The target is a ParB/Sulfiredoxin domain-containing protein.

Target sequence: MIWRVIKWVNTFVLVEISKLKEHEEIIPERFDELKNEILSSGFLKEPIVVDKNTNIILDGHHRFNIFKSLGYSKIAVQYVDYGNPKIVVDSWNGNLQTKEKVIEKVVSGEKFPPKTTKHMIPNRIRDLVIPLKSLK

Starting binder sequence: MLKLLEYEVFPNAVALEFPEGILIMYKDGRAPFLIDEEKGVIAEISEEDYESAKKYFDEIINQ

Predicted starting complex, target first:
């Protein structure tokens, strides 16, 4: 078998939902809107973003909860290294947030309210067609 | 030697189902990728397999 290597392109992987850890609550109205969009189109446009060291979801809590609610065992994940200084965490609500505070929140077993954290992540994978049937 | 099992057309892509997995080929010509249940996302396929899949893709989009 001859392979076409795409070593300069970030890839996503399929990860068991049970391995992933939330740090922030979802917004019910956003959840419903996005769920309808995904089911209507039949595909995901991008993976969720997860820290490779902790399995903490950095972005994609709504997609994660949608797939969980639909009974999927796996979801598409782009792993990143949260220790990378180019990944920046900020706050939507003006409160100072740090990566350490996000990790501490997960360790405590609690979640932030919606719109608490804003992660700026370079080189996001986007504009894909990930058929729902491929994720069952 | 890919054997097409099924396909699905999306606005910008065709998902081609083979025994090896589901190959996503884009109408705008960007690089395809293969999704396999056990291996996850595979960005590599043989040149022979790619040409085989391309023939299916072209036939489907020209219907």
């Amino acid at each position: 078998m001859i392979w076409r290597v795409i070593k300069w392109v970030n890839t996503f992987v399929l990860v068991e939902i049970s391995k992933l850890k939330e740090h922030e609550e979802i917004i019910p109205e956003r959840f419903d809107e996005l769920k309808n969009e995904i089911l209507s189109s039949g595909f995901l446009k991008e993976p969720i973003v997860v820290d490779k060291n902790t399995n903490i979801i950095l972005d994609g809590h709504h997609r994660f909860n949608i797939f969980k609610s639909l009974g999927y065992s796996k979801i598409a994940v782009q792993y990143v290294d949260y220790g990378n200084p180019k990944i920046v965490v900020d706050s939507w609500n003006g409160n100072l947030q740090t990566k350490e505070k996000v990790i501490e929140k997960v360790v405590s077993g609690e979640k932030f309210p919606p719109k608490t954290t804003k992660h700026m992540i370079p080189n996001r994978i986007r504009d894909l067609v990930i058929p729902l049937k491929s994720l069952k | 030697m890919l054997k097409l099992l099924e396909y699905e057309v999306f606005p910008n892509a065709v998902a081609l189902e083979f025994p090896e997995g589901i190959l996503i080929m884009y109408k705008d010509g960007r690089a395809p990728f293969l999704i396999d249940e056990e291996k996850g996302v595979i960005a590599e396929i043989s040149e022979e397999d790619y040409e085989s899949a391309k023939k299916y893709f072209d036939e489907i989009i020209n219907q």

All structures and outcomes described here are computational predictions, and none has been tested experimentally.

## Design 1: Ala15Leu

Ala15, on the binder's second strand, only grazes target Pro131. Swapping it for leucine is predicted to be damaging. Leu15 rests against target Pro131 and Lys133, but binder Glu37 loses its backbone hydrogen bond to target Lys74, so the added bulk may disturb the fit elsewhere.

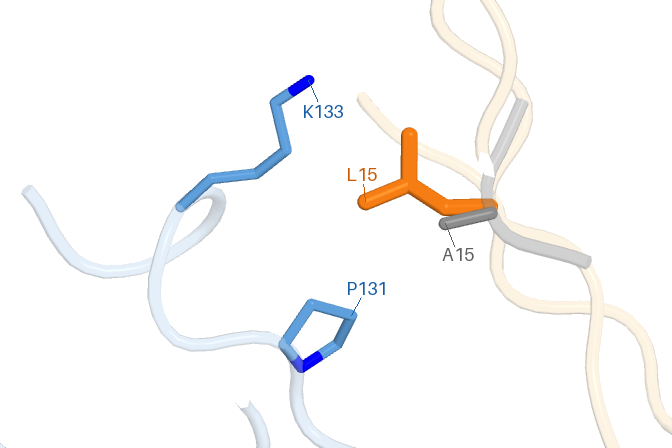
Ala15Leu beside target Pro131 and Lys133, with the old side chain gray, the new one orange and target residues blue. Only one of the repeated predictions is pictured each time, with dashes for its possible hydrogen bonds; the description keeps to bonds found in a majority of the models.

## Design 2: Ala43Glu

On the fifth strand, binder Ala43 makes marginal contact with target Ile6. Glutamate is predicted to be tolerated, without benefit, and the starting binder remains the parent. Glu43 forms a backbone hydrogen bond with target Trp8, an interaction that does not call for a glutamate side chain.

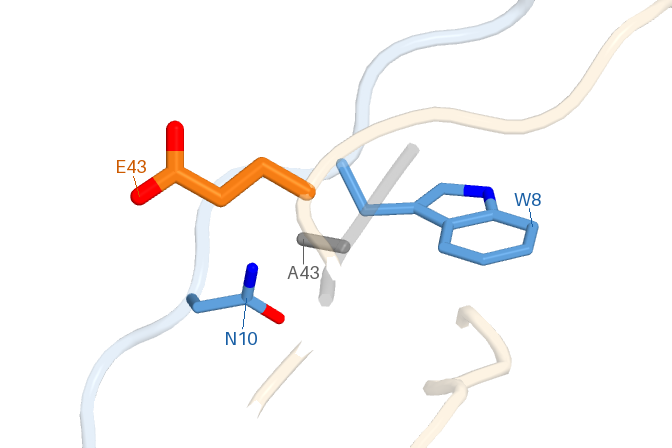
Ala43Glu near target Trp8 and Asn10, with the old binder laid onto the new pose.

## Design 3: Pro32Ala

Pro32, in the binder's fourth strand, brushes target Arg4 and Ile6. The swap to alanine is predicted to be severely damaging, and the binder cannot be placed with confidence. Such light contacts do not explain the loss, which may reflect a change in local backbone shape.

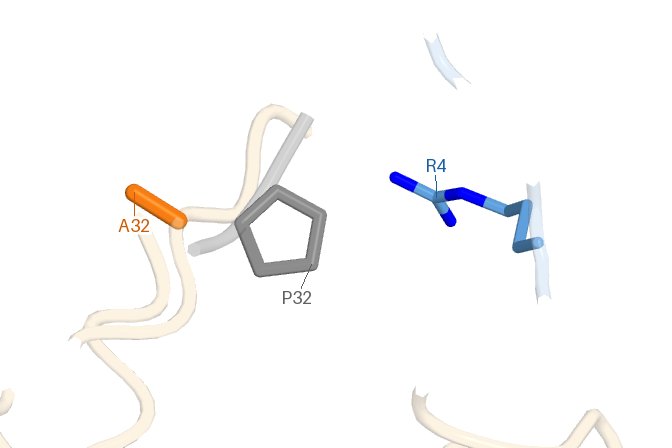
Pro32Ala near target Arg4, with the variant laid onto the parent's pose.

## Design 4: Arg30Trp

Binder Arg30, also in the fourth strand, lies against target Asp127 and hydrogen-bonds to its backbone. Tryptophan here is predicted to be highly damaging. No reliable pose emerges, perhaps because a rigid ring system cannot reproduce the reach of arginine's flexible hydrogen-bond donor.

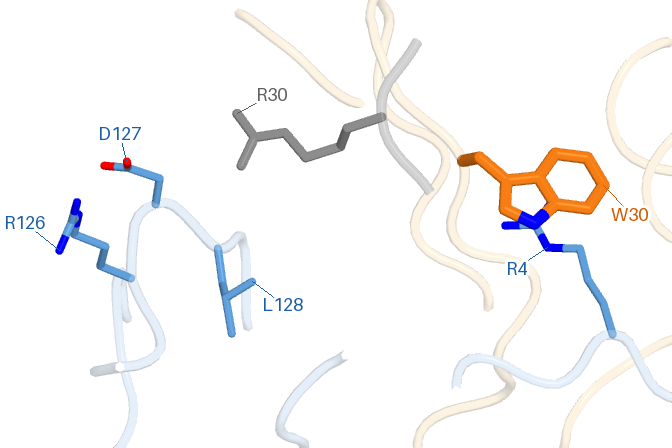
Arg30Trp superimposed on the parent's pose, near target Arg126, Asp127 and Leu128.

## Design 5: Glu37Phe

The binder's loop residue Glu37 hydrogen-bonds through its backbone to target Lys74. Its replacement with phenylalanine is predicted to be very damaging, leaving the binding mode uncertain. A large hydrophobic ring may suit this polar loop poorly.

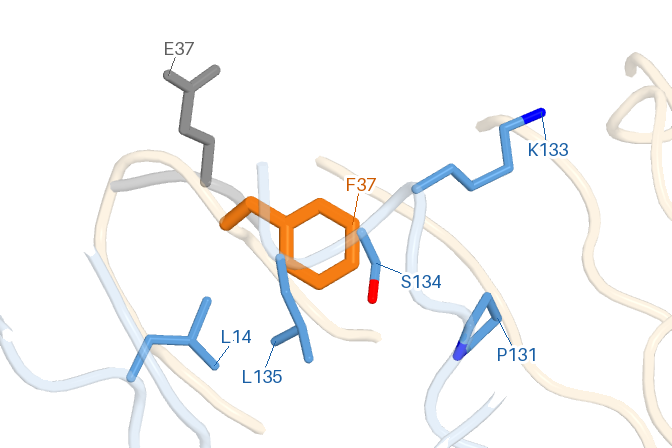
Glu37Phe superimposed on the parent's pose, near target Leu14, Lys133 and Ser134.

## Design 6: Phe33Leu

Phe33, on the binder's fourth strand, sits against target Phe12. Leucine is predicted to be advantageous, and this design becomes the parent. Leu33 keeps the contact, while binder Ala31, Pro32 and Leu34 all engage target Trp8. The smaller hydrophobic side chain probably lets the strand settle closer.

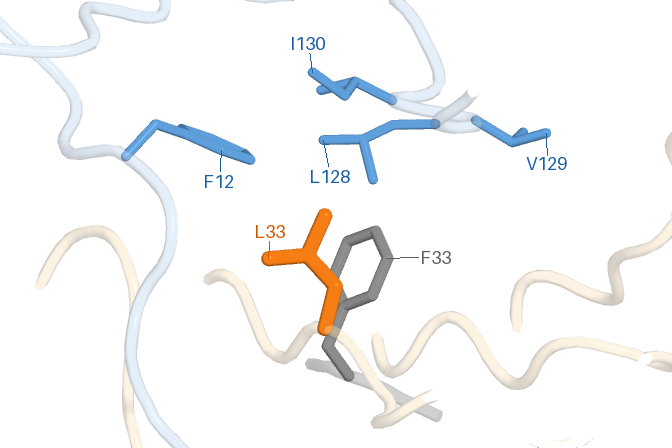
Phe33Leu among target Phe12, Leu128, Val129 and Ile130.

## Design 7: Ile24Val and Val41Ile

Binder Ile24, on the third strand, contacts target Pro131, while binder Val41, in a loop, meets target Asn10, Phe12, Val13 and Leu14. Together the swaps are predicted to be damaging. Val24 still reaches Pro131, but Ile41 loses Val13 and Leu14. Reduced packing may outweigh new salt bridges elsewhere, although neither swap can be blamed alone.

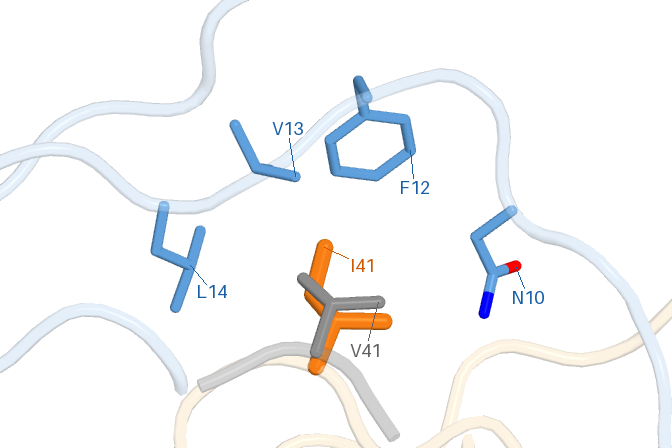
Val41Ile beside target Asn10, Phe12, Val13 and Leu14.

## Design 8: Ile45Val

In the fifth strand, binder Ile45 pairs its backbone with target Ile6 and leans on target Trp8. Shortening it to valine is predicted to be damaging. Both interactions survive, but binder Leu34 loses Trp8 and binder Val41 loses target Val13, suggesting that the extra carbon supports the surrounding packing.

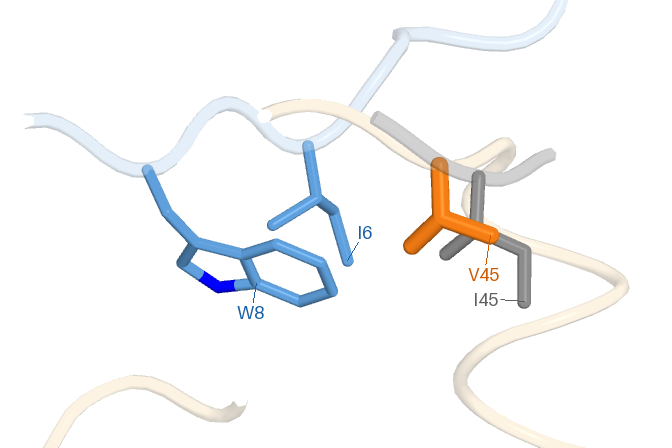
Ile45Val with target Ile6 and Trp8.

## Design 9: Ile24Met and Leu33Tyr

In the parent, Ile24 touches target Pro131 and Leu33 touches target Phe12. This pair of swaps is predicted to be strongly damaging. Met24 adds contact with target Val129 and Tyr33 hydrogen-bonds to that residue's backbone, yet binder Pro32 loses its hydrogen bond to target Trp8, and binder Leu34 its packing there. Restoring a ring at position 33 may undo leucine's benefit, though methionine could also contribute.

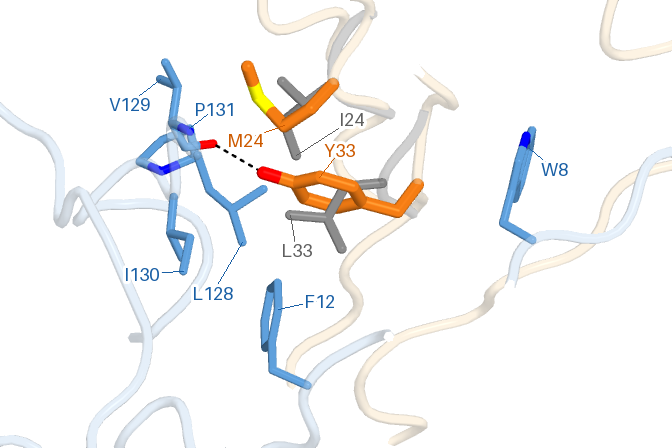
Leu33Tyr and Ile24Met near target Trp8, Phe12, Val129 and Pro131.

## Design 10: Ile24Val and Pro32Thr

Binder Ile24 lies on target Pro131, and binder Pro32 meets target Trp8 through packing and a backbone hydrogen bond. The combined swaps are predicted to be advantageous, and both join Leu33 in the new parent.

Val24 moves onto target Val129, and Thr32 only skims target Leu128. Binder Ile35 gains a backbone hydrogen bond with target Leu14, binder Tyr26 reaches Leu128, and binder Leu34 takes over from Leu33 against target Phe12. Threonine suits strands better than proline and may permit this rearrangement, but neither swap is tested alone.

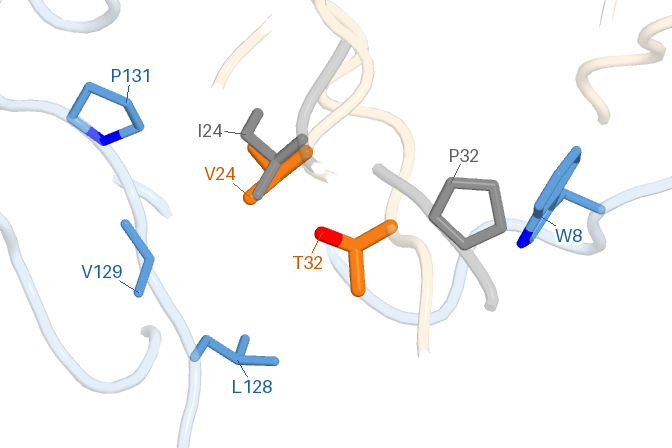
Ile24Val and Pro32Thr with target Trp8, Leu128, Val129 and Pro131.

## Design 11: Phe10Tyr and Ile22Leu

Phe10, on the binder's first strand, nestles against target Phe43, Val129 and Pro131, while Ile22, on its third, touches target Ser134. Changing both is predicted to be severely damaging. Tyr10 keeps its partners and Leu22 turns to Pro131, but binder Ala13 and Val24 lose Val129. Either the added hydroxyl or the altered branching could unsettle this hydrophobic cluster.

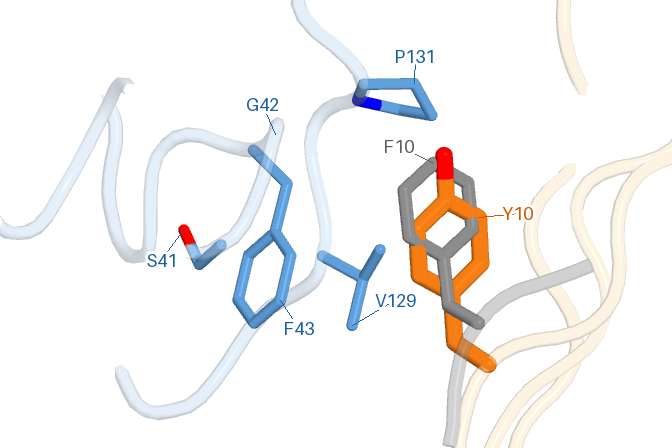
Phe10Tyr beside target Phe43, Val129 and Pro131.

## Design 12: Ser46Arg

Binder Ser46, in the fifth strand, has only glancing contact with target Arg4, Val5 and Ile6. Arginine is predicted to be tolerated but neutral, and is not carried forward. It reaches target Trp3, a contact that may be too peripheral to matter.

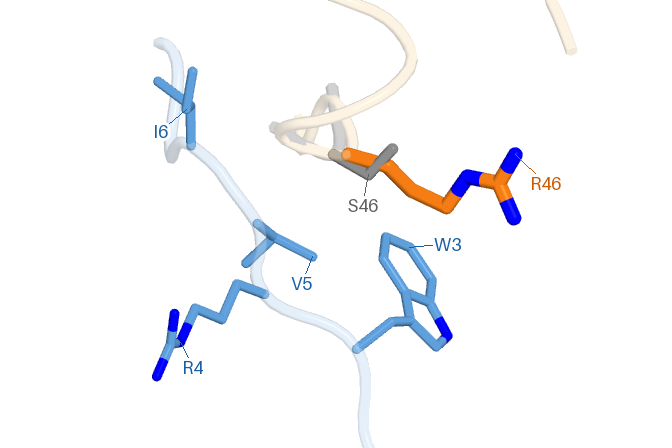
Ser46Arg alongside target Trp3, Arg4, Val5 and Ile6.

## Design 13: Glu8Asp and Ile35Phe

Glu8, on the binder's first strand, scarcely reaches target Pro131 and Lys133, and the binder's loop residue Ile35 pairs with the backbone of target Leu14. The double swap is predicted to be damaging. Asp8 forms a salt bridge with Lys133, while Phe35 keeps the pairing and adds target Asn10 and Val13. These gains leave the outcome unexplained.

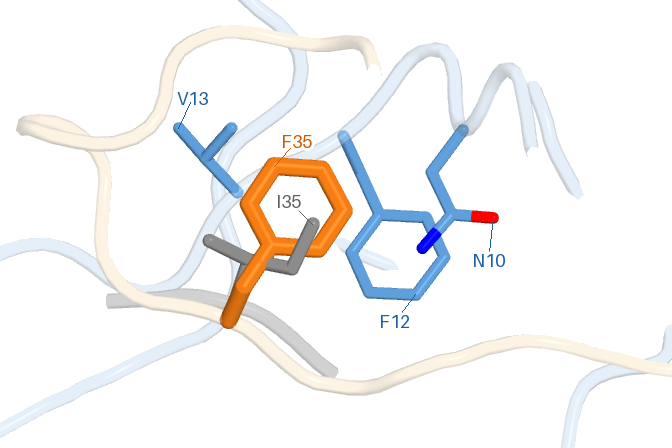
Ile35Phe near target Asn10, Phe12 and Val13.

## Design 14: Thr32Ile and Leu34Arg

On the binder's fourth strand, Thr32 lightly touches target Leu128 and Leu34 rests on target Phe12. Swapping both is predicted to be highly damaging, with no dependable placement of the binder. A charge at a hydrophobic contact is a plausible cause, but losing the threonine hydroxyl may also matter.

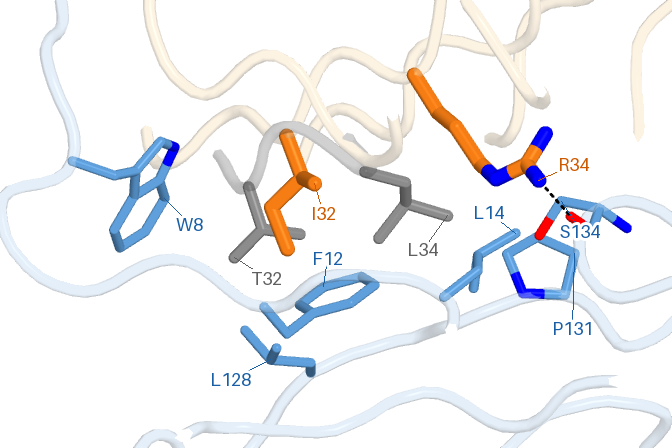
Leu34Arg and Thr32Ile laid onto the parent's pose, near target Trp8, Phe12, Leu14 and Leu128.

## Design 15: Phe10Met

This swap alters only binder Phe10, the partner of target Phe43, Val129 and Pro131. Methionine is predicted to be very damaging. It touches the same residues, but the binder shifts, separating its Val24 from target Val129 and its Ile45 from target Trp8. A flexible chain probably anchors this patch less well than a rigid, nonpolar ring.

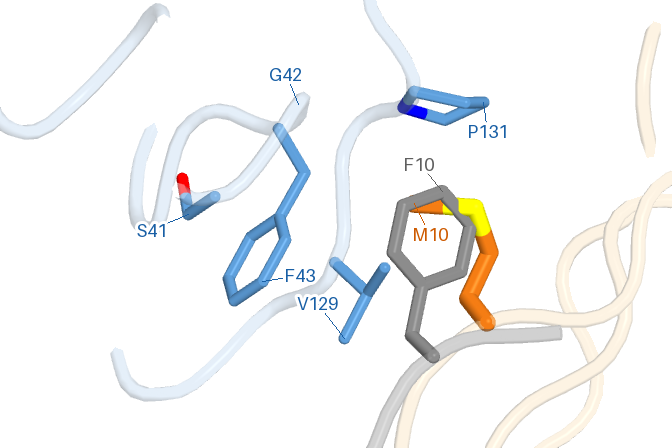
Phe10Met beside target Phe43, Val129 and Pro131.

## Design 16: Ile35Val and Glu37Leu

In the parent, loop residues Ile35 and Glu37 both form backbone hydrogen bonds with target Leu14. Glu37 also contacts target Val13 and Val15, forms a salt bridge with target Lys19 and hydrogen-bonds to target Tyr79. The swaps are predicted to be strongly damaging.

The binder repositions, with Val35 on target Trp8 and Leu37 on target Phe12 and Ser134. Loss of the carboxylate is a likely cause, consistent with Glu37Phe, although the valine's share is unknown.

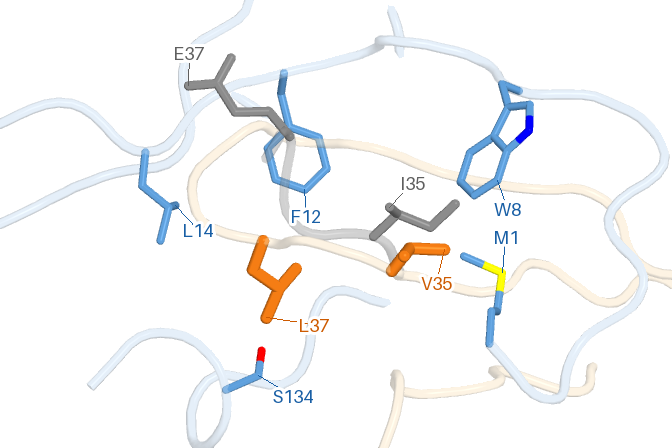
Glu37Leu and Ile35Val near target Trp8, Phe12, Leu14 and Ser134, with the old binder laid onto the new pose.

## What the predictions favor

The best design overall is Design 10, which carries Ile24Val, Pro32Thr and Phe33Leu. Relative to the starting binder, this combination is predicted to be highly advantageous, and its interface is modelled with confidence.

Final binder sequence: MLKLLEYEVFPNAVALEFPEGILVMYKDGRATLLIDEEKGVIAEISEEDYESAKKYFDEIINQ

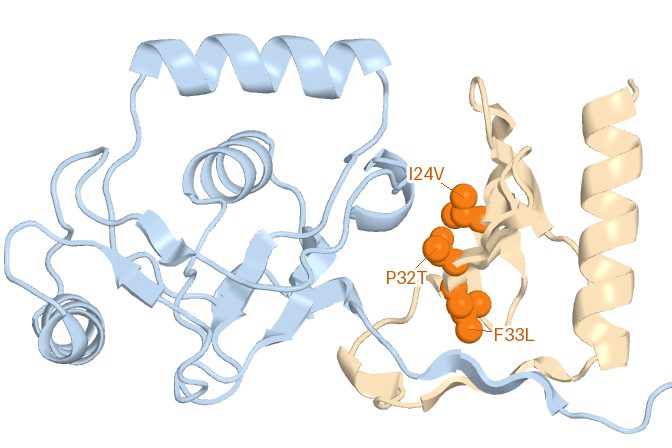
The final complex, with the target pale blue, the binder pale orange and side chains that differ from the start as orange spheres.

The predictions favor a binder that pairs its backbone with the target's: binder positions 43, 45 and 47 with target Trp8, Ile6 and Arg4, and positions 35 and 37 with target Leu14. Hydrophobic packing reinforces this pairing. On the binder, phenylalanine is preferred at position 10, facing target Phe43, Val129 and Pro131, with Ala13, Val24 and Tyr26 also gathered around Val129. Isoleucine at 45 covers target Trp8, and leucine at 34 covers target Phe12. Leucine is favored over phenylalanine at 33, and threonine at 32 is favored together with valine at 24.

Polar contacts complete the modelled interface. Binder Arg30 bonds to the backbone of target Asp127, while binder Asp36, Glu37, Glu44 and Glu47 meet target Lys74, Lys19, Lys7 and Arg4, respectively. The predictions argue against tryptophan at binder position 30, hydrophobic residues at 37, alanine at 32, more bulk at 15 and a shorter side chain at 45. Extra local contacts are a poor guide on their own, since several designs gain them and still fare worse.